The binder covered a mixed surface on its target, a PF06938 family protein from Leptospira: a helix and neighboring strands bearing aromatic and aliphatic side chains, bordered by loops rich in charged residues. Nothing here was measured in an experiment, and all structures and binding effects were computed.

Target sequence: MARRLDSEIKVLSNGDWIFRGTKIEQRDVLSYFRKNLKEAPDGVYIDNQYGDLSENGYVHLEGYPVNLIRVSEIAGNLTFLTDGGDELSLSELELSTDRDGILIAKKKGNRLLKFKIARNVSAELSKYIEETETGHLLRTTTEKRELKETSEGPEVQLPDEFRNES

Starting antibody Fv: VH: QVQLVQSGAEVKKPGASVKVSCKASGYQFDLFAMNWVRQAPRQGLEWMGMIIFYIDTIRYAQKFKDRVTMTRDTSTSTVYMELSSLRSEDTAVYYCARSAGTTNDPSGMAYWGQGTLVTVSS VL: DIVMTQTPLSLSVTPGQPASISCRSSESLLNKKGNELLYWYLHKPGQPPQLLIYLASNRASGVPDRFSGSGSGTDFTLKISRVEAEDVGVYYCMQNGRSLITFGGGTKVEIK

The two are predicted to dock like this:
């Protein structure tokens, strides 16, 4: 069973990752952490393993922790690359806009862990977006789906057991 | 460039304690695990324990559990290994070693200090 | 503790010839993610140990491709396709199957 911990990592609104007051600069470390982010009912955590040790290090999110940085189309299917090195198909994702009009994605079934769609990717997606009477529609040769405008944001609190109210 | 610089050689009497330091530079100190490994003369490598800084977890080899203490000072990016109740068989070169660093998956010990000779003699 | 048994205890190899070192663990080193938690190190006189292979078969950064690792479960092998003078030293396998690391007894490689 995985040990529950406060990772002491905060992701700021500008996307910077802060560990104990220090910005994490090492790209390989960030890529690994982004790749291993998981969602539980009460928060978002890094799934961390050393040998047979398994630890769920919960993170405090004030900004989006993962970005979709590239998109490609193969046989009518859109595939996104994250800055954690994962490839995700459009069929695995729910797309929407956040309260500031930024395109975001989350894996189907997730409530908390959200991905920011980078500006260059949003620009490439614009050719698949159609305006309708009720909003916007994303259409490819294989998929059609509504782009919902939401009041959502990136924020995820630590589980209650790790919060320090000051 | 990752560097691990250890404290100098020590000569101790049986029953004393020794505290070896390992100063880290060239990376974000608190994001990695640090191991201690020793080698006695004409013996193989022997793992003593590890500290995983970002979750404050320490694991000691069973052989040393009652005699070893591993600590850190984040302000100086330094880890310490203290071995108490020294015996002549504790004469060895002691190494600190950091994980390879780009994954939390066990990637092995890729960066090593220069070693610290501890001699225990009566 | 997981016991690691290396064979042979020493090798004397003609330059340019292959070498093979065996490591056997007392328990399976396969974890739930499908990784073999087995590592190989070279310890040259006067230097700290050097990581050669991680997770049974992956070469560490800067390690020449003449080094290769293989095996699964409890049986693992390090091969050197062409032994060179700089490969002299003691080779150790290591396991991290229970967050309690142990090394094999070592295999000394010499040039004859």
């Amino acid at each position: 069973m995985a040990r529950r911990l406060d990772s002491e990592i905060k992701v700021l609104s500008n996307g910077d990752w802060i560990f104990r007051g220090t910005k994490i600069e090492q790209r390989d470390v960030l890529s690994y952490f982004r790749k291993n982010l998981k969602e539980a009912p009460d928060g978002v955590y890094i799934d961390n393993q050393y040998g047979d040790l398994s630890e769920n290090g919960y993170v405090h999110l004030e900004g989006y922790p993962v970005n979709l940085i590239r998109v490609s189309e193969i046989a009518g299917n859109l595939t996104f690359l994250t800055d954690g090195g994962d490839e995700l198909s459009l069929s695995e994702l729910e797309l929407s806009t956040d309260r500031d009009g930024i395109l975001i994605a989350k894996k189907k079934g997730n409530r908390l862990l959200k991905f920011k769609i980078a500006r260059n990717v949003s620009a490439e997606l614009s050719k698949y977006i159609e305006e309708t009477e009720t909003g916007h529609l994303l259409r490819t040769t294989t998929e059609k789906r509504e782009l919902k405008e939401t009041s959502e944001g990136p924020e995820v609190q630590l589980p209650d057991e790790f919060r320090n109210e000051s | 460039q990752v560097q691990l610089v250890q404290s100098g050689a020590e000569v101790k009497k049986p029953g004393a304690s020794v505290k070896v330091s390992c100063k880290a530079s060239g990376y974000q100190f608190d994001l990695f695990a640090m191991n201690w490994v020793r080698q006695a003369p004409r013996q193989g490598l022997e793992w003593m324990g590890m500290i995983i800084f970002y979750i404050d977890t320490i694991r000691y080899a069973q052989k040393f559990k009652d005699r070893v203490t591993m600590t850190r000072d984040t302000s100086t990016s330094t880890v310490y290994m203290e071995l108490s109740s020294l015996r002549s068989e504790d004469t060895a070169v002691y190494y600190c070693a950091r994980s390879a660093g780009t994954t939390n998956d066990p990637s092995g010990m890729a960066y090593w200090g220069q070693g610290t000779l501890v001699t225990v003699s009566s | 503790d997981i016991v690691m048994t290396q064979t042979p205890l020493s090798l004397s190899v003609t330059p340019g010839q292959p070498a093979s070192i065996s490591c056997r663990s007392s328990e399976s080193l396969l974890n739930k993610k499908g990784n073999e938690l087995l590592y190989w190190y070279l310890h040259k006189p006067g230097q700290p140990p050097q990581l050669l292979i991680y997770l049974a078969s992956n070469r560490a950064s800067g390690v020449p491709d003449r080094f290769s690792g293989s095996g699964s479960g409890t049986d693992f092998t390090l091969k050197i396709s062409r032994v060179e003078a700089e490969d002299v030293g003691v080779y150790y396998c290591m396991q991290n199957g229970r967050s309690l690391i142990t090394f094999g007894g070592g295999t000394k490689v010499e040039i004859k």

Numbering runs sequentially along each chain, without an antibody numbering scheme. Binder residues are marked heavy or light.

## Mutant 1

Heavy G101Y with light S99L was predicted to bind more tightly than the starting design and became the baseline. In CDR-H3, a glycine without steady contact gave way to a tyrosine that lay against target V29 and Y32 and hydrogen-bonded through its backbone to target Y50. In CDR-L3, leucine traded serine's hydrogen bonds for packing against target Y50 and L53. Both plausibly buried more nonpolar surface, though neither was tested alone.

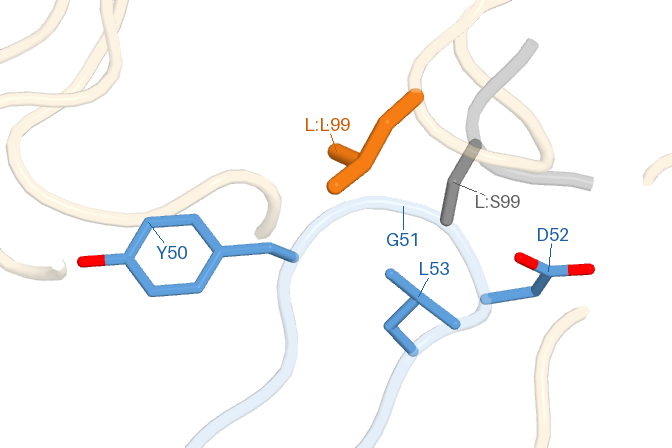
Light S99L near target Y50, D52 and L53, with the old side chain gray, the new one orange and the target blue. Dashes in these pictures mark polar contacts in a single prediction; the text follows the consensus of the predictions, so the two can differ.

## Mutant 2

Heavy Q28S with heavy T102L came out far behind in the prediction. The glutamine had hydrogen-bonded to the backbone of target K23, E25 and Q26, and the threonine had rested on target Y32 and N48. Serine may have been too short to replace glutamine, but no reliable complex emerged to check this.

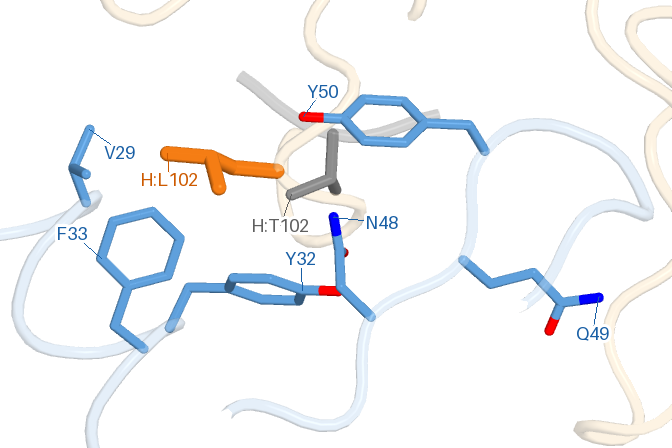
Heavy T102L, overlaid on the baseline pose, near target Y32 and N48.

## Mutant 3

Heavy Q28M, Y101F and T103N together were computed to be strongly unfavorable. Methionine touched target F19, T22 and I24 but lost glutamine's hydrogen bonds. Phenylalanine stayed on the target helix, while asparagine gave up threonine's bonds to the backbone of target Q49 and G51. Added packing apparently could not repay the lost polar contacts.

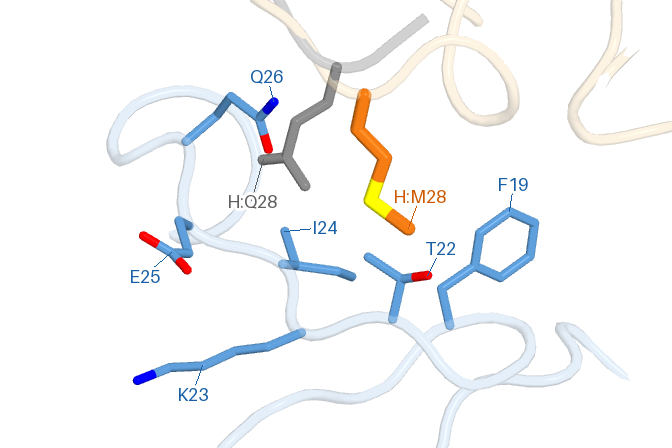
Heavy Q28M beside target F19 and the T22 to Q26 loop.

## Mutant 4

With heavy D56Y and light K33R, binding was predicted to be much weaker. Tyrosine hydrogen-bonded to target E8 and R20, where aspartate had only grazed the latter. Arginine kept lysine's bonds, adding one to target Y32 and a salt bridge to target D47. These gains did not explain the outcome, although heavy Q28 lost bonds to the target backbone elsewhere.

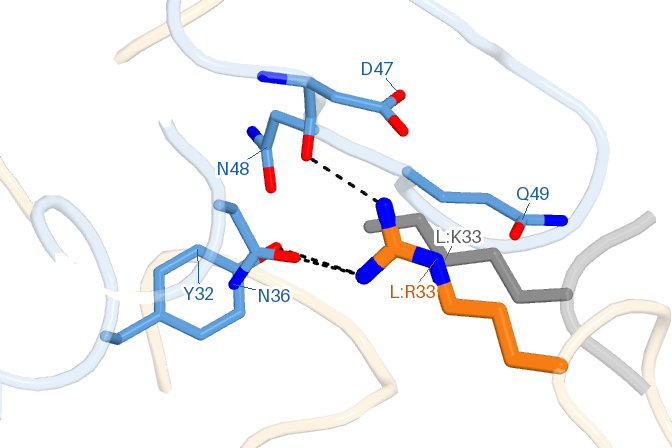
Light K33R near target Y32, N36 and D47.

## Mutant 5

The combination of heavy I55M, T102F and T103Y was computed to be unfavorable. Methionine lost isoleucine's contact with target Y50, phenylalanine added one with target F33, and tyrosine surrendered the bonds to target Q49 and G51. Both new rings leaned on target Y32 while heavy Y101 lost its helix packing, suggesting competition for space.

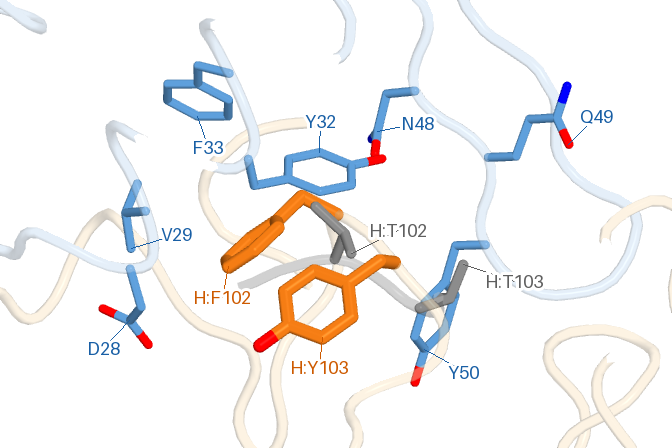
Heavy T102F and T103Y near target Y32, F33, N48 and Y50.

## Mutant 6

Pairing heavy F53R with light L99T left the mutant far behind in the prediction, with no dependable pose. The phenylalanine's backbone had bonded to target R20, so arginine may have introduced charge repulsion. Threonine also offered less nonpolar surface than leucine to target Y50 and L53.

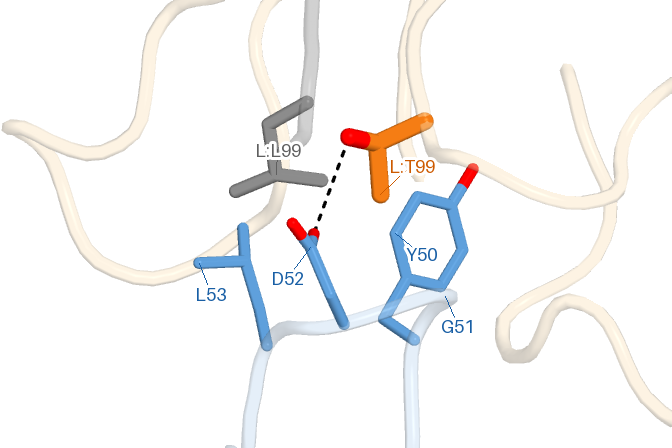
Light L99T near target Y50 and L53.

## Mutant 7

Heavy Q28I, heavy Y101K and light N31Q were predicted to weaken binding greatly. The complex could not be placed with confidence. Light N31 had only brushed target Q49 and G51, so likelier causes were the loss of the amide that bonded to the target loop and of the ring that covered target V29 and Y32.

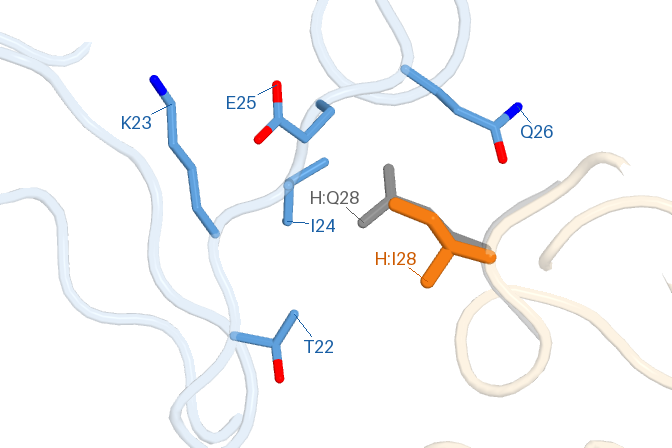
Heavy Q28I, overlaid on the baseline pose, beside target K23 to Q26.

## Mutant 8

Heavy Y54F, light N96Y and light R98K came out ahead in the prediction, and all were carried forward. Phenylalanine retained contact with target F19 and F33 and added target I9, a nonpolar setting suited to a ring without a hydroxyl. The new tyrosine packed against and hydrogen-bonded to target Y50, where asparagine had merely skimmed target G51. Lysine stayed against target D52 without arginine's salt bridge. The individual contributions remained unresolved.

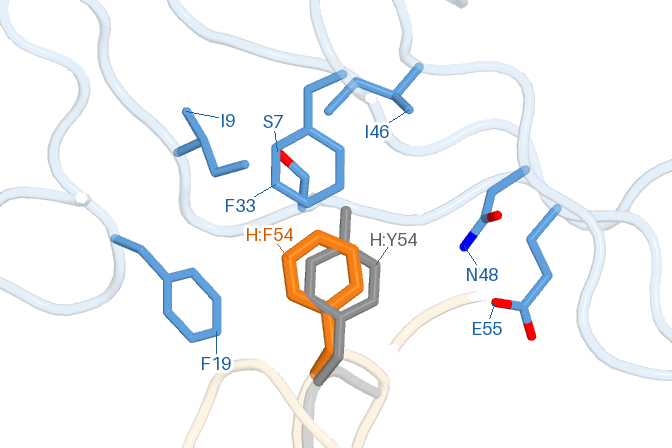
Heavy Y54F among target I9, F19 and F33.

## Mutant 9

Light Y96F alone was computed to be favorable and entered the baseline. The ring lost its hydrogen bond to target Y50 but kept the packing and also met target G51. The hydroxyl may have cost more to remove from water than its bond returned.

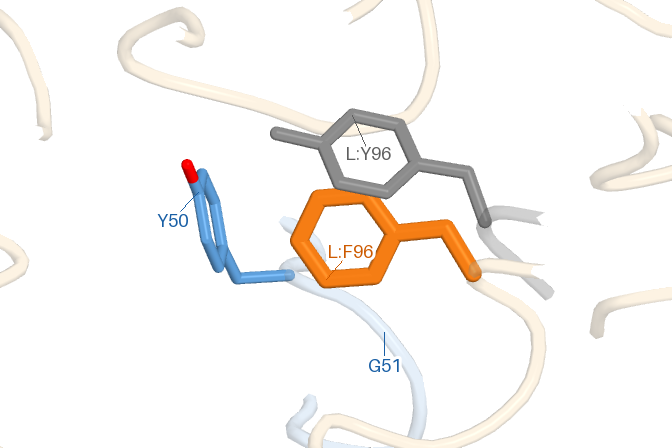
Light Y96F beside target Y50 and G51.

## Mutant 10

The heavy D30F mutant was predicted to bind far more weakly. Aspartate in CDR-H1 had touched target F19, but offering that ring an aromatic partner yielded no trustworthy pose. Excess bulk or lost charge near target R20 could have been responsible.

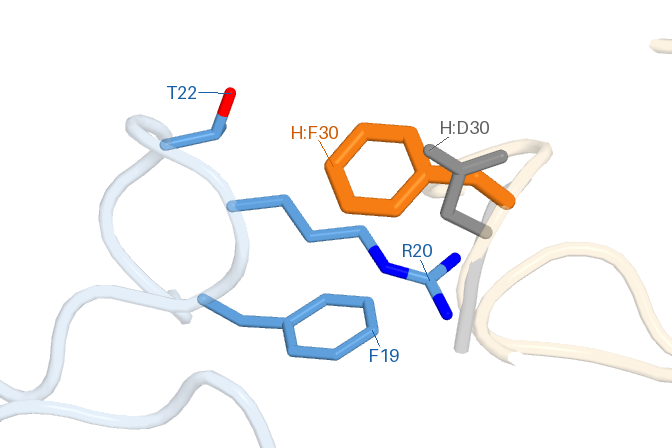
Heavy D30F, overlaid on the baseline pose, near target F19 and R20.

## Mutant 11

Heavy F54N fell behind in the prediction. Its backbone bond to target R20 survived, but packing against target I9, F19 and F33 disappeared. A small polar amide was probably a poor match for that hydrophobic patch.

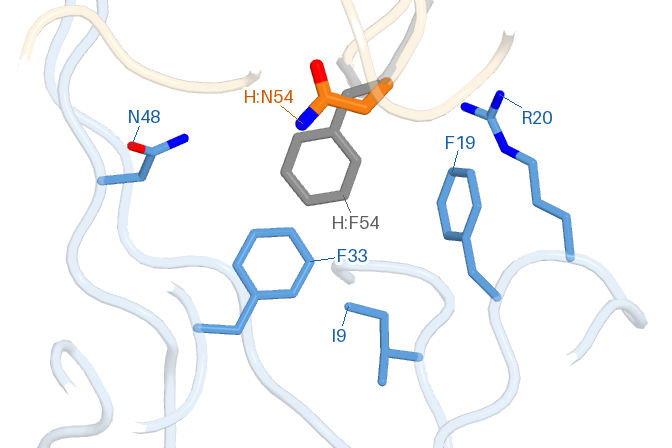
Heavy F54N near target I9, F19, R20 and F33.

## Mutant 12

Heavy A100L was computed to be unfavorable. Alanine had hydrogen-bonded through its backbone to target Y50, whereas leucine scarcely reached that residue. The larger side chain may have nudged the CDR-H3 backbone out of position.

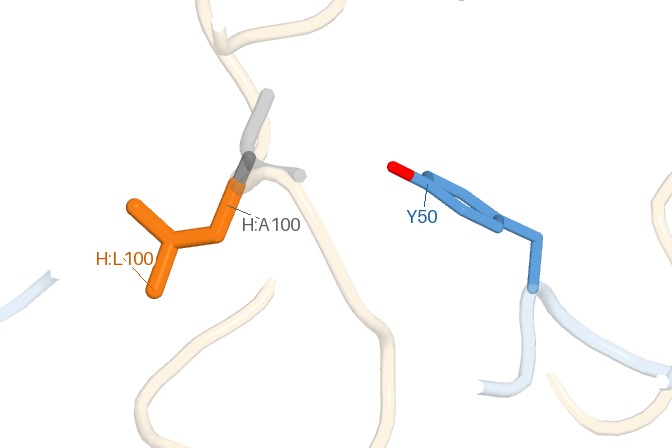
Heavy A100L beside target Y50.

## Mutant 13

Heavy F53L with heavy P106I was predicted to bind more tightly and became the baseline. Leucine kept the backbone bond to target R20, and neither proline nor isoleucine made steady target contact. Elsewhere, heavy D30 gained a salt bridge to target R20, light L37 met target G51, and heavy F54 exchanged its hydrophobic patch for target Y50. The benefit seemed indirect and could not be assigned to either substitution.

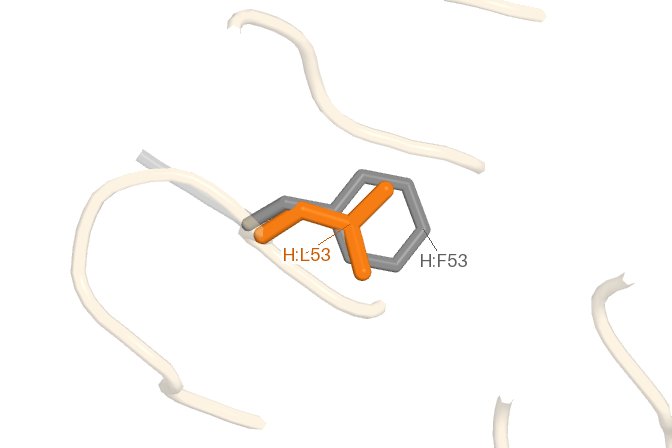
Heavy F53L, with no target residue close enough to draw.

## Mutant 14

Heavy D30E was computed to be about neutral and was not kept. Glutamate preserved the salt bridge to target R20 while losing contact with target F19, suggesting that charge mattered more here than exact length.

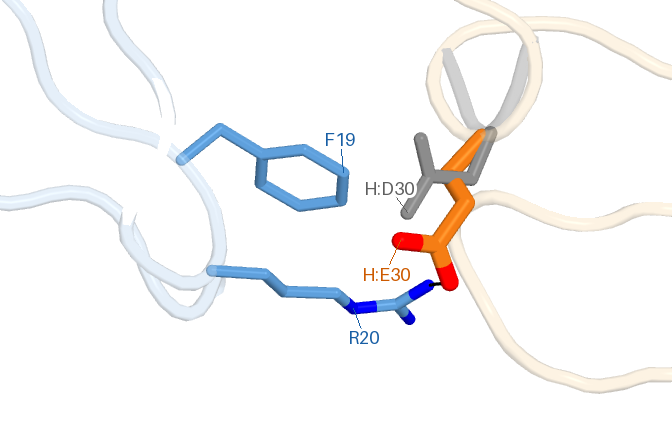
Heavy D30E near target F19 and R20.

## Mutant 15

Heavy Y101F, heavy N104G and light G97V came out far behind in the prediction. The pose shifted, and phenylalanine met target S7, F33 and I46, whereas tyrosine had covered target V29 and Y32 and bonded to the backbone of target D28. Glycine lost asparagine's hold on target Y32, and valine lacked the earlier backbone bond to target D52.

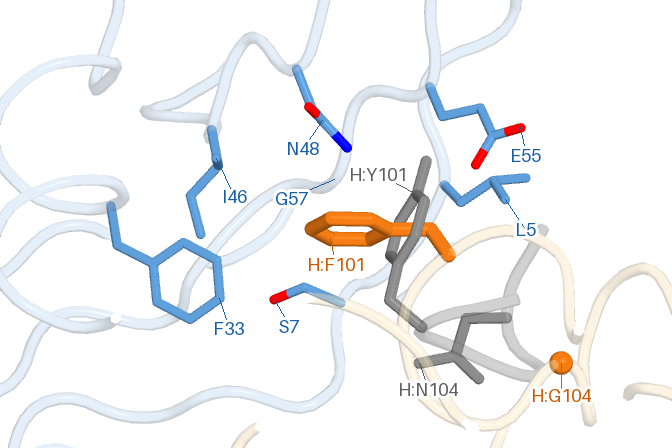
Heavy Y101F and N104G near target S7, F33 and I46, with the old binder overlaid on the new pose.

## Mutant 16

On its own, heavy N104L was computed to be strongly unfavorable. Leucine still lay against target Y32 but could not replace asparagine's hydrogen bond to it, and the salt bridge from heavy D30 to target R20 also vanished. Similar size was apparently no substitute for the polar amide.

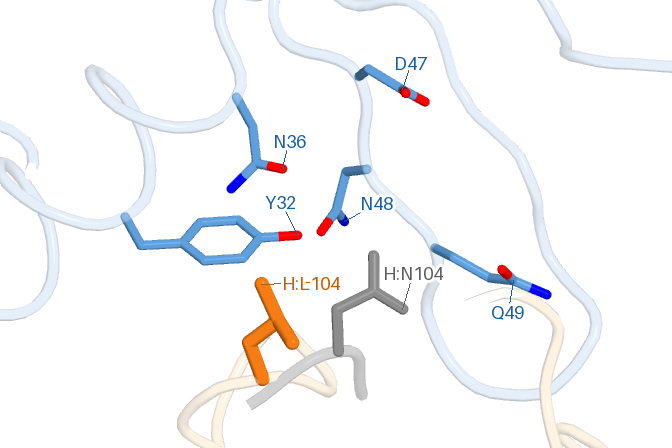
Heavy N104L near target Y32, N36 and Q49.

## Mutant 17

Heavy N104G with light G97V was predicted to bind more weakly. Valine retained the backbone bond to target D52, while glycine lost target Y32 and only brushed target Q49, making it the likelier culprit. The setback was smaller than when heavy Y101F accompanied this pair, suggesting that the tyrosine hydroxyl helped hold the pose.

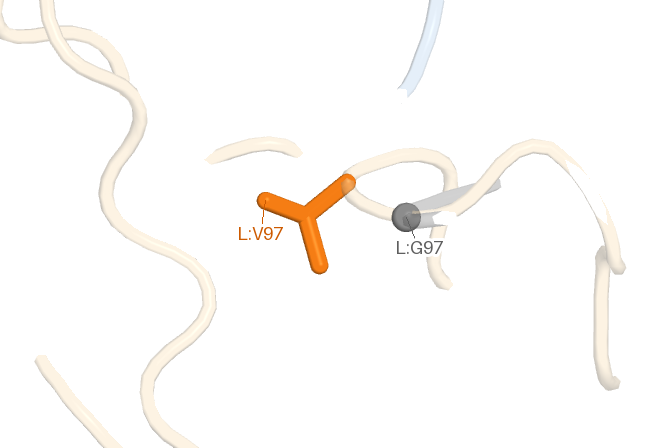
Light G97V, with no target residue close enough to draw.

## What the predictions favored

The best design was mutant 13, which came out far ahead of the start in the prediction and had a confidently modelled interface. It carried heavy F53L, Y54F, G101Y and P106I, plus light N96F, R98K and S99L.

Final sequence: VH: QVQLVQSGAEVKKPGASVKVSCKASGYQFDLFAMNWVRQAPRQGLEWMGMIILFIDTIRYAQKFKDRVTMTRDTSTSTVYMELSSLRSEDTAVYYCARSAYTTNDISGMAYWGQGTLVTVSS VL: DIVMTQTPLSLSVTPGQPASISCRSSESLLNKKGNELLYWYLHKPGQPPQLLIYLASNRASGVPDRFSGSGSGTDFTLKISRVEAEDVGVYYCMQFGKLLITFGGGTKVEIK

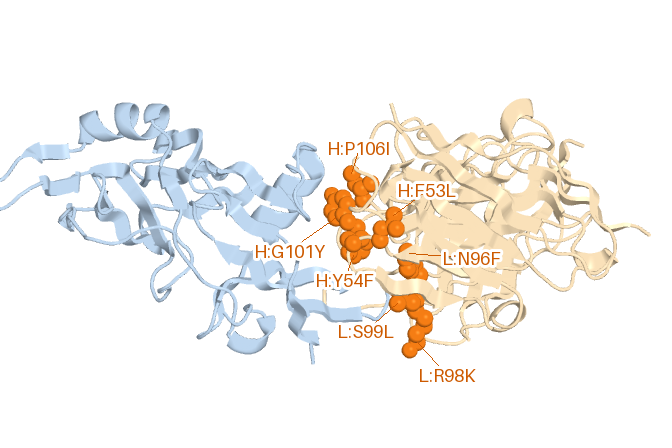
The final complex, with the target pale blue, the binder pale orange and side chains that differ from the start as orange spheres.

The predictions favored nonpolar side chains around target Y50, namely phenylalanine at heavy 54 and light 96 and leucine at light 99, along with tyrosine at heavy 101 against target V29 and Y32. They also favored keeping polar anchors: glutamine at heavy 28 and threonine at heavy 103 for the target backbone, asparagine at heavy 104 for target Y32, and either acidic residue at heavy 30 for target R20. Single substitutions supported the preferences at heavy 30, 54 and 104 and light 96, while the others rested on combinations.

They disfavored extra bulk at heavy 100, 102 and 103, a small polar residue at heavy 54, and hydrophobic replacements for the anchors. Added packing generally fared best where the hydrogen bonds of CDR-H1 and CDR-H3 were largely preserved.